# Reading a nanobody interface with a bacterial DGC domain protein

An aspartate sits in a loop just past the end of a helix, with a glutamate on one side and a valine on the other. This meeting of charge and grease marks the site on our target, a bacterial DGC domain protein.

Target sequence: MKDCQDKLLVYACSGCSSAAQTANNIALKMDREDVAEMSCIAGVGGDVKPLVKTATSGRPIIAIDGCPLHCAKHCLARHDVSPEWHVDLSTYAIKKQKGVDPDPEEVDRTYTLLIREMPKQMND

Starting nanobody (VHH): QLQLVESGGGLVQAGGSLRLSCTASGSIGLAGWFRQGPGKEREFVALIIWRTANAYYVDSVKGRFTISRDNAKNTLYLQMNSLKSEDTAVYYCAALHRRNGKKLYWGKGTRVTVSS

Predicted starting complex, target first:
Amino acid sequence: MKDCQDKLLVYACSGCSSAAQTANNIALKMDREDVAEMSCIAGVGGDVKPLVKTATSGRPIIAIDGCPLHCAKHCLARHDVSPEWHVDLSTYAIKKQKGVDPDPEEVDRTYTLLIREMPKQMND
Amino acid sequence: QLQLVESGGGLVQAGGSLRLSCTASGSIGLAGWFRQGPGKEREFVALIIWRTANAYYVDSVKGRFTISRDNAKNTLYLQMNSLKSEDTAVYYCAALHRRNGKKLYWGKGTRVTVSS
Repeated sequence: MKDCQDKLLVYACSGCSSAAQTANNIALKMDREDVAEMSCIAGVGGDVKPLVKTATSGRPIIAIDGCPLHCAKHCLARHDVSPEWHVDLSTYAIKKQKGVDPDPEEVDRTYTLLIREMPKQMND
Repeated sequence: QLQLVESGGGLVQAGGSLRLSCTASGSIGLAGWFRQGPGKEREFVALIIWRTANAYYVDSVKGRFTISRDNAKNTLYLQMNSLKSEDTAVYYCAALHRRNGKKLYWGKGTRVTVSS
């Protein structure tokens, strides 16, 4: 179905830091609110065929990285995929802290900022 | 495809109220209101997540404006209370289609003028 294939995809970096988990929680919220479909970045990075097929389908992609290492962006780039919108949470003043859970208020505030920016970012 | 048609704009005195409506011809994922005042860039006013009705506002309208939707009528609303002269603008309805995330759709706009 073309409509299902065209739905916005979201990928988030993976990791134990508060910033990586903030990225994950934002992507999951987008999925649960039916704003985007979250797919598996680990499968893209590990070259798992059905997950790479989803990533290379031509659907528009938001990639959310918790820090300047840009792991999600790099996983996509292995398959010549460039996200329509790349978010680096370090530019949103989110600190990378190991051993610390994400702050729920910071997750919600950042989600709100991204949702408000989405119409501008999707109006290319 | 999504067509969006706004209505409800007009002239109102400061302190007054208006309700804007936007009827859509397709499946909405995310919808909202933007406005463009004289000589200004188009700015965000309010957004609603269609599935959950969760609403988001620019700070200057919090407590005065309420965004809502009627799923059965496929219609977005903006209730504007305690209107101020700085609310004068052309108001635009905008939406992302639920199943087509590549294209943001815009209405033609409806003018709101708040006189003091």

Numbering runs sequentially along each chain and follows no antibody scheme. Every structure and every effect on binding here comes from computation, not experiment.

That aspartate is target D34, flanked by E33 and V35. The starting nanobody also covers a target helix carrying T112, I115, R116, M118 and P119, and reaches target loops at D6, K7 and P60. We compare each variant with the working design, the best-ranked sequence so far. All mutations are in the binder.

## R51E

Binder R51 rests against target D34. Up, down or flat: where does predicted binding go after R51E?

Result: Down, by a lot, and the variant has no reliable pose. The likely cause is repulsion, since the mutation puts a negative charge beside the target's acidic E33 and D34.

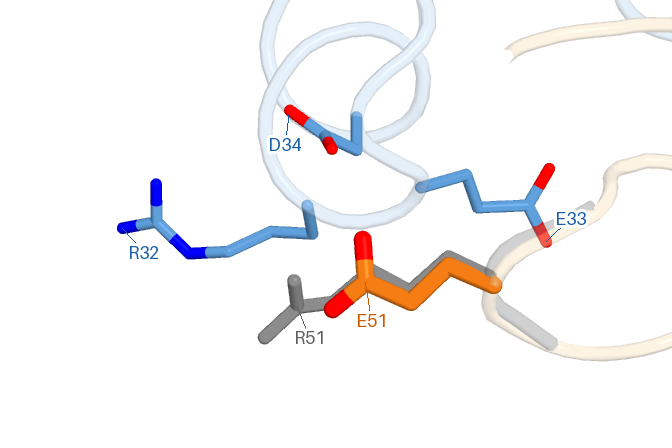
R51E laid onto the earlier design's pose near target R32, E33 and D34, with the old side chain gray, the new one orange and target residues blue. Throughout, dashed lines are the polar contacts of just the one model drawn; some don't hold up in repeat predictions, and the text doesn't count them.

## R98Q

Binder R98 forms a salt bridge with target D34. What affinity change should we expect from R98Q?

Result: A predicted decrease, with no trustworthy placement of the binder. Glutamine can donate hydrogen bonds, but being neutral it presumably cannot replace the ion pair.

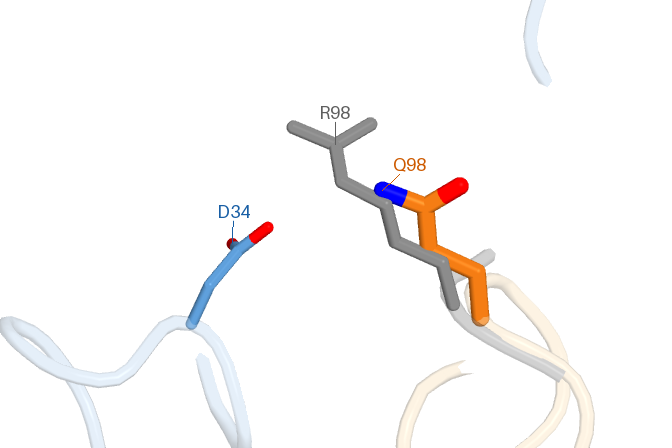
R98Q beside target D34.

## L30V and L96R

Binder L30 grazes target I115 and M118, while binder L96 lies against M118. Do L30V and L96R together make a better or a worse binder?

Result: A worse one, by prediction, and its pose is uncertain. Arginine may sit poorly against the nonpolar methionine, or valine may be too short. The pair cannot tell us which matters.

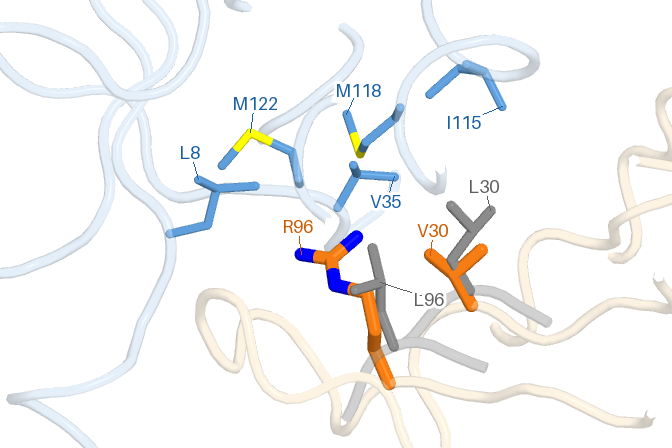
L96R and L30V with target V35, I115, M118 and M122.

## T52Y and Y56V

Binder T52 touches target E33, and binder Y56 lies across target T112 and I115. Can a variant with T52Y and Y56V out-bind the working design?

Result: No, it is predicted to fall far short, and no clear binding mode emerges. Crowding at position 52 and lost helix contact at 56 are both plausible, but neither is tested alone.

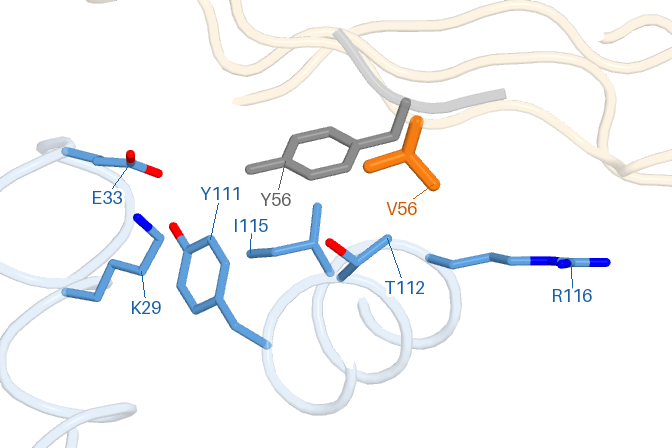
Y56V near target Y111, T112, I115 and R116.

## Y56R and G101A

Binder Y56 leans on target T112 and I115, and binder G101 shares a backbone hydrogen bond with target D6. What is your verdict on Y56R with G101A: help, hindrance or neither?

Result: A large hindrance to modelled binding, leaving no dependable pose. A positive charge may suit this helix face poorly, though the added methyl group at 101 could also contribute.

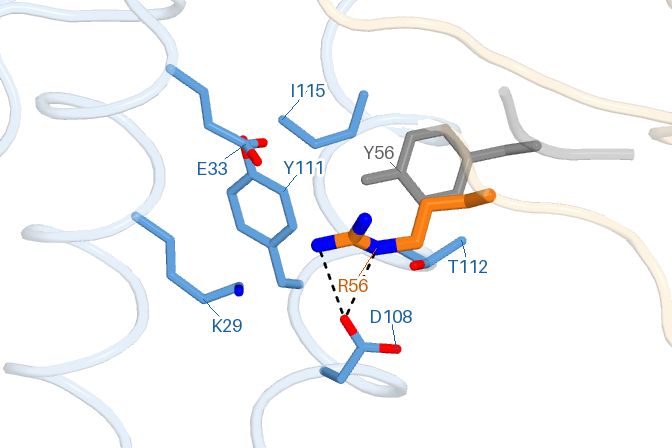
Y56R near target Y111, T112 and I115.

## K102Y

Binder K102 lies against target P60. Suppose we claim that the K102Y variant and the working design bind about equally. True or false?

Result: False; the variant is predicted to bind worse. Aromatic rings often stack well on proline, so the old contact does not explain this, and the new pose is too uncertain to help. Lysine's charge or flexibility may matter.

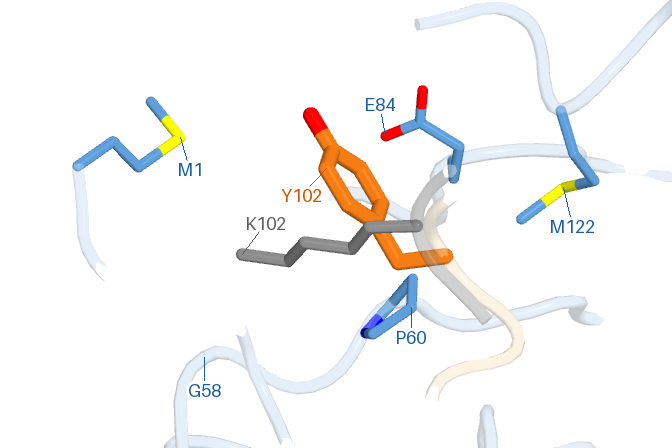
K102Y with target G58, P60 and M122.

## Y56K

Now binder Y56, the contact to target T112 and I115, changes alone. Is predicted binding up, down or flat after Y56K?

Result: Sharply down, without a settled pose. This time the loss belongs to position 56. A reasonable inference is that a cation is costly against the nonpolar target I115, on a helix that already carries R116.

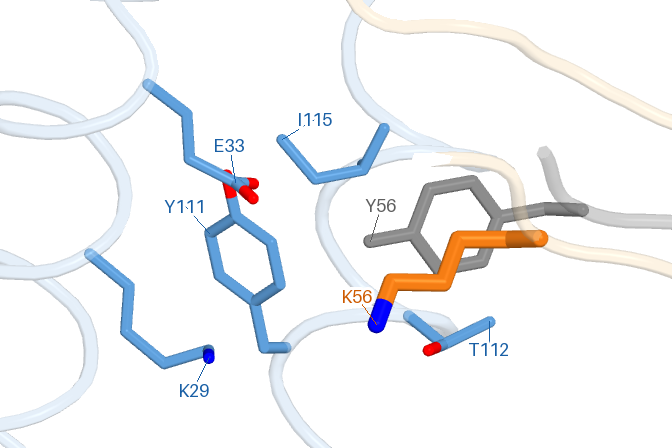
Y56K near target Y111, T112 and I115.

## L47D

Binder L47, in the nanobody framework, covers target I115 and P119. What is the expected affinity change for L47D?

Result: A large computed decrease, and the binder cannot be placed with confidence. A carboxylate here would probably give up its water and find no polar partner in return.

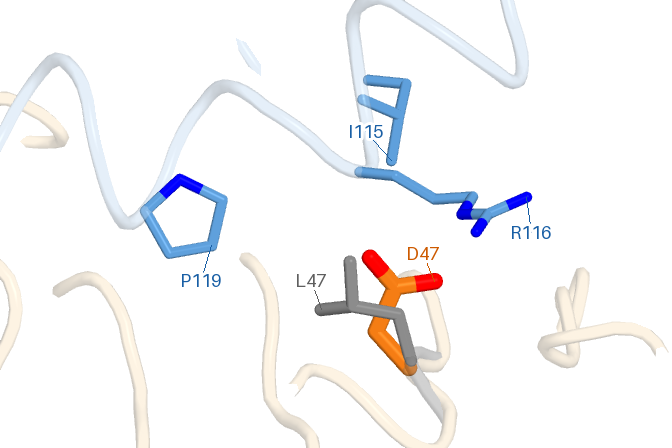
L47D laid onto the earlier design's pose, with target I115, R116 and P119.

## R99N

The backbone of binder R99 hydrogen-bonds to the backbone of target K7. Would you judge the R99N variant a better or a worse binder?

Result: A better binder in the prediction, so R99N enters the working design. N99 keeps the backbone bond and touches target D3, while binder L30 settles against target V35. The backbone pairing needs no arginine, and a small neutral side chain may fit more comfortably near the target's lysine.

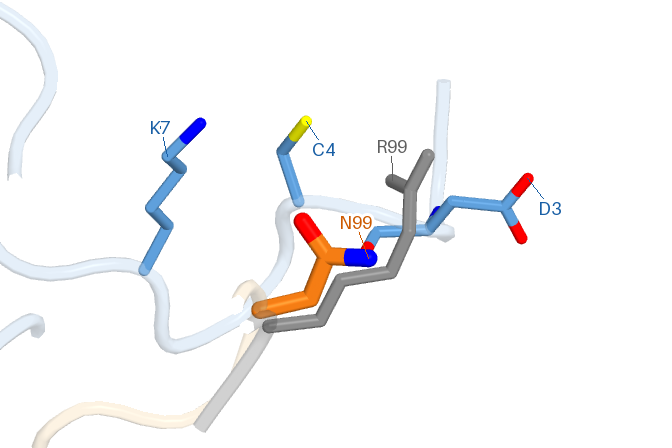
R99N with target D3, C4 and K7.

## R98S

In the new working design, binder R98 presses against target D34 and forms its salt bridge, but also lies near the positive target K7. Can R98S out-bind it?

Result: No, predicted binding falls far short, and the pose becomes unreliable. Any relief from charge repulsion seems small beside the loss of both the salt bridge and the side chain's reach.

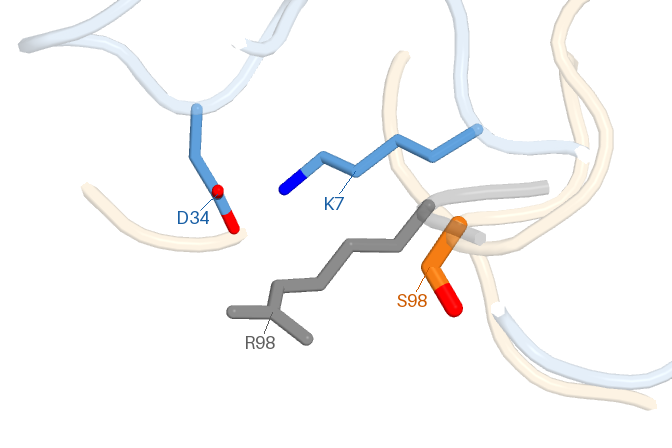
R98S with target K7 and D34.

## G101V

Binder G101 pairs through its backbone with target D6. Is G101V a help, a hindrance or neither?

Result: A hindrance to predicted binding. Valine reaches target L8 and P60, but the backbone bond disappears. Binder L30, R51 and R98 also lose their packing against target V35, E33 and D34, respectively. The added bulk probably shifts the binder, so a local gain costs contacts elsewhere.

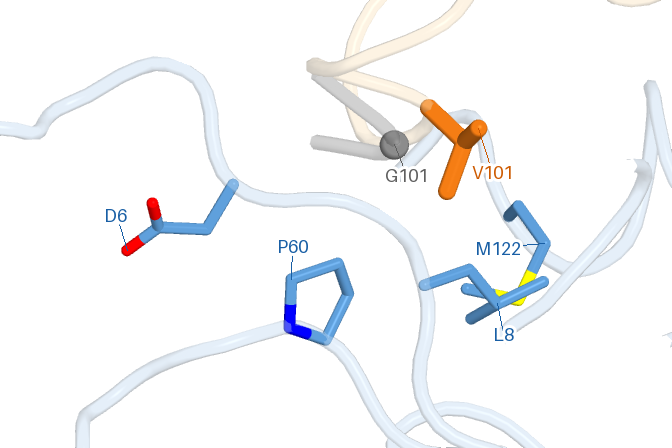
G101V with target D6, L8 and P60.

## G29A and L30I

Binder G29 has no consistent contact with the target, and L30 rests on target V35. Suppose G29A with L30I leaves binding about equal. True or false?

Result: False; the variant is predicted to bind better, and both mutations carry forward. A29 just brushes target D34 and V35, and I30 stays on V35. Such similar contacts do little to explain the gain. Alanine and a beta-branched neighbour may steady the loop, but neither earns the credit alone.

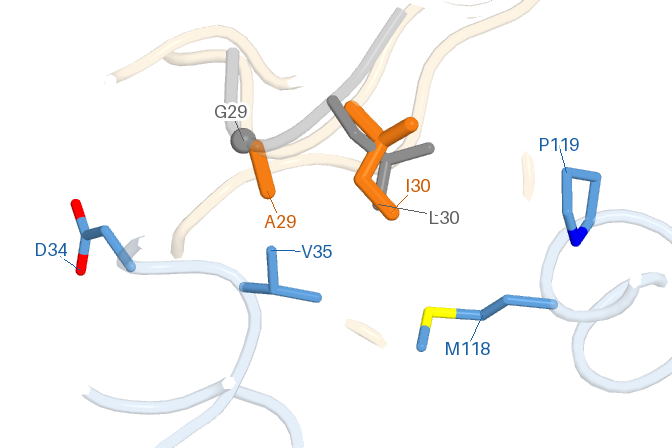
L30I and G29A with target D34, V35, M118 and P119.

## R98Q alongside A29, I30 and N99

The surroundings of binder R98 have changed, though it still lies against target D34 in a salt bridge. Up, down or flat after R98Q in this setting?

Result: Down, according to the prediction. Q98 hydrogen-bonds to the backbone of target D34, and binder L47 slips off target P119. A neutral hydrogen bond appears to be a poor exchange for the charge pair.

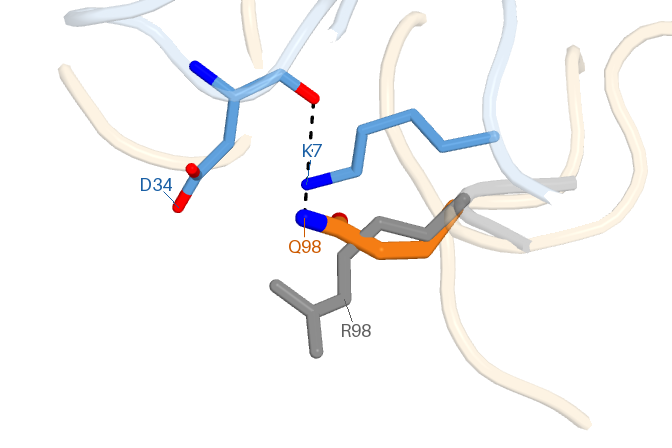
R98Q with target K7 and D34.

## Y56R and R98Q

Binder Y56 now spans target T112, I115 and R116, while binder R98 pairs with target D34. What affinity change do you expect from Y56R with R98Q?

Result: A large predicted decrease, with no convincing pose. Net charge is unchanged, but an arginine leaves an acidic partner and another appears near target R116. The drop exceeds that of R98Q alone, suggesting that R56 adds its own penalty.

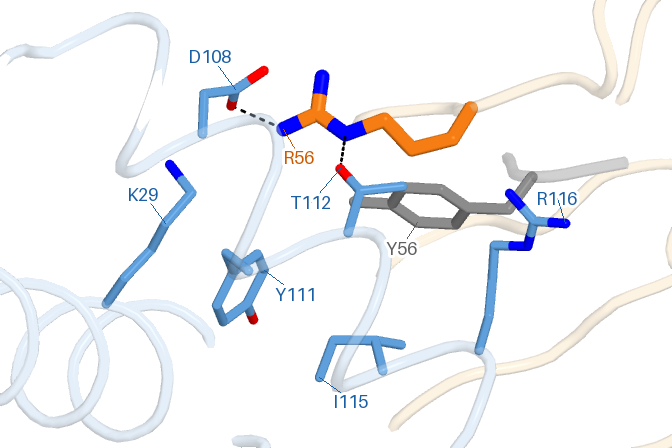
Y56R near target T112, I115 and R116.

## Y56L and N100Y

Binder Y56 covers the same stretch of target helix, and binder N100 touches target D6. Do Y56L and N100Y give a better or a worse binder?

Result: Neither; predicted binding stays comparable, and the working design is unchanged. L56 keeps the helix contacts, and Y100 touches target K2 as well as D6. Elsewhere, binder I49 leaves target V35, binder N54 loses its hydrogen bond to target E33, and binder N99 loses a backbone bond to target D6. Gains and losses may cancel, but a ring at 56 looks dispensable.

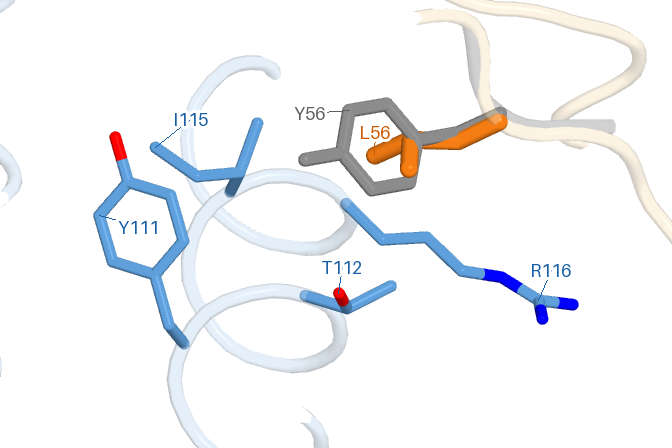
Y56L with target Y111, T112, I115 and R116.

## N100Q and G101R

Binder N100 rests on target D6, and binder G101 bonds to that residue's backbone. Can N100Q with G101R beat the working design?

Result: No, its computed binding is far weaker. Both contacts with target D6 survive, and R101 reaches target K7 and L8 and hydrogen-bonds to the backbone of D34 and V35. However, its charge sits close to that of K7, and binder R51 and R98 lose packing on target E33 and D34, respectively. Repulsion and crowding may outweigh the new contacts, though N100Q could share the blame.

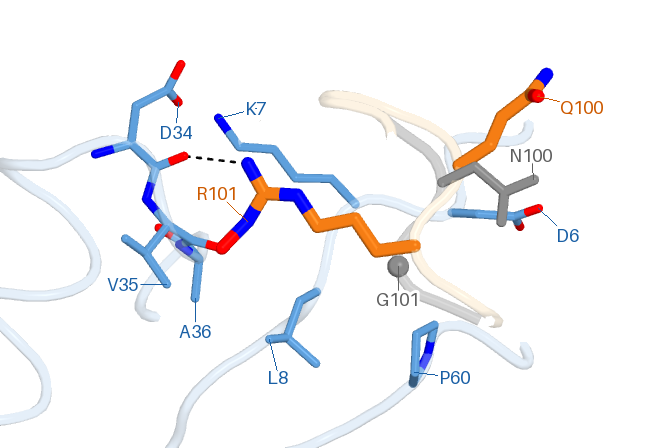
G101R and N100Q with target D6, K7, L8, D34 and V35.

## T52V

Binder T52 sits against target E33, and T52V swaps its hydroxyl for a methyl group. Your verdict: help, hindrance or neither?

Result: A predicted help, and T52V joins the working design. V52 still touches target E33, and binder I49 gains contact with target Y111. Glutamate has a nonpolar stem below its charged tip, which may explain why a greasier residue of the same shape suits this spot.

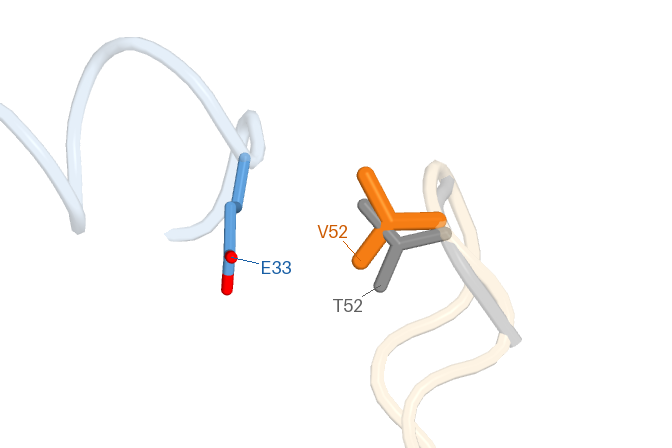
T52V beside target E33.

## I30V and N99D

Binder I30 contacts target V35. Binder N99 touches target D3 and C4 and bonds to the backbone of K7. The claim is that I30V with N99D binds about as well as the working design. True or false?

Result: False; predicted binding is far worse, and the pose is unresolved. Aspartate may be repelled by target D3 and D6, while valine trims a nonpolar contact. Either could contribute.

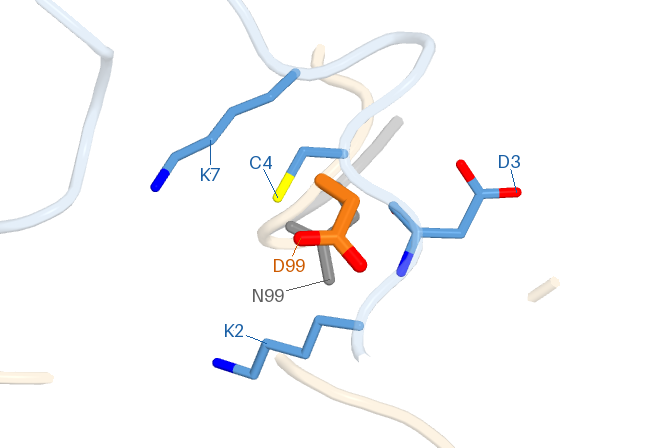
N99D laid onto the earlier design's pose, with target K2, D3, C4 and K7.

## R51K and Y56T

Binder R51 lies along target E33 and D34, and binder Y56 rests on target T112 and I115. Up, down or flat after R51K with Y56T?

Result: Predicted binding goes up, and both mutations are kept. K51 holds the acidic contacts and adds a hydrogen bond to the backbone of target R32. T56 only skims target T112 and R116, but the backbone of binder Y57 now hydrogen-bonds to R116. Binder I49 leaves target V35, and binder N54 loses its bond to target E33. A smaller residue at 56 may let the backbone approach the helix, although the two mutations' effects cannot be separated.

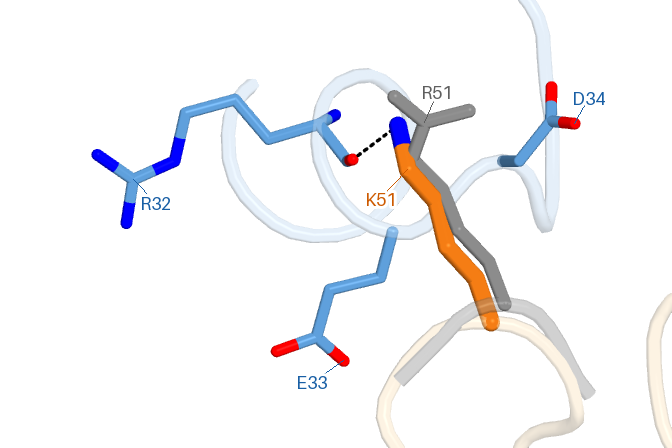
R51K with target R32, E33 and D34.

## The design with G29A, L30I, R51K, T52V, Y56T and R99N

This last working design is the best of the series. Its predicted binding is far better than that of the start, and its interface is modelled with confidence.

Final sequence: QLQLVESGGGLVQAGGSLRLSCTASGSIAIAGWFRQGPGKEREFVALIIWKVANATYVDSVKGRFTISRDNAKNTLYLQMNSLKSEDTAVYYCAALHRNNGKKLYWGKGTRVTVSS

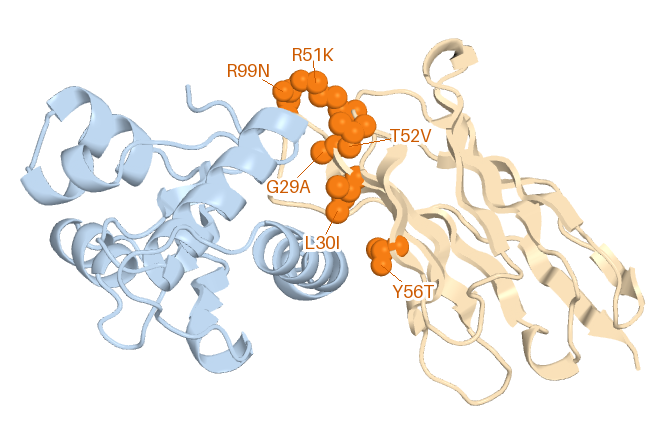
The whole final complex, with the target pale blue, the binder pale orange and the side chains that differ from the start as orange spheres.

## What does this target want from a binder?

At target E33 and D34, the predictions favor well-placed positive charge. Binder R98 supplies the salt bridge, and position 51 accommodates arginine or lysine. Next door at 52, valine is preferred to threonine.

Across target V35 and the helix from Y111 to P119, they favor nonpolar side chains. Binder I30, F34, F44, L47, I49 and L104 provide that surface in the final model, though only L47 is tested by a mutation on its own. Position 56 need not be aromatic: leucine and threonine are each accommodated alongside another mutation.

Along target D6 and K7, they favor backbone pairing, with neutral asparagine at binder position 99 and glycine at 101. Binder K102 completes this edge, lying on target P60, bonding to the backbone of G58 and forming a salt bridge with D6.

The predictions argue against acidic residues at binder positions 47 and 51, lysine at 56, glutamine or serine at 98, valine at 101 and tyrosine at 102. Arginine at 56, 96 or 101, tyrosine at 52 and aspartate at 99 are also suspect, although that evidence comes from paired mutations. The favored binder puts positive charge where an acidic partner awaits it and keeps charge off the nonpolar face of the helix.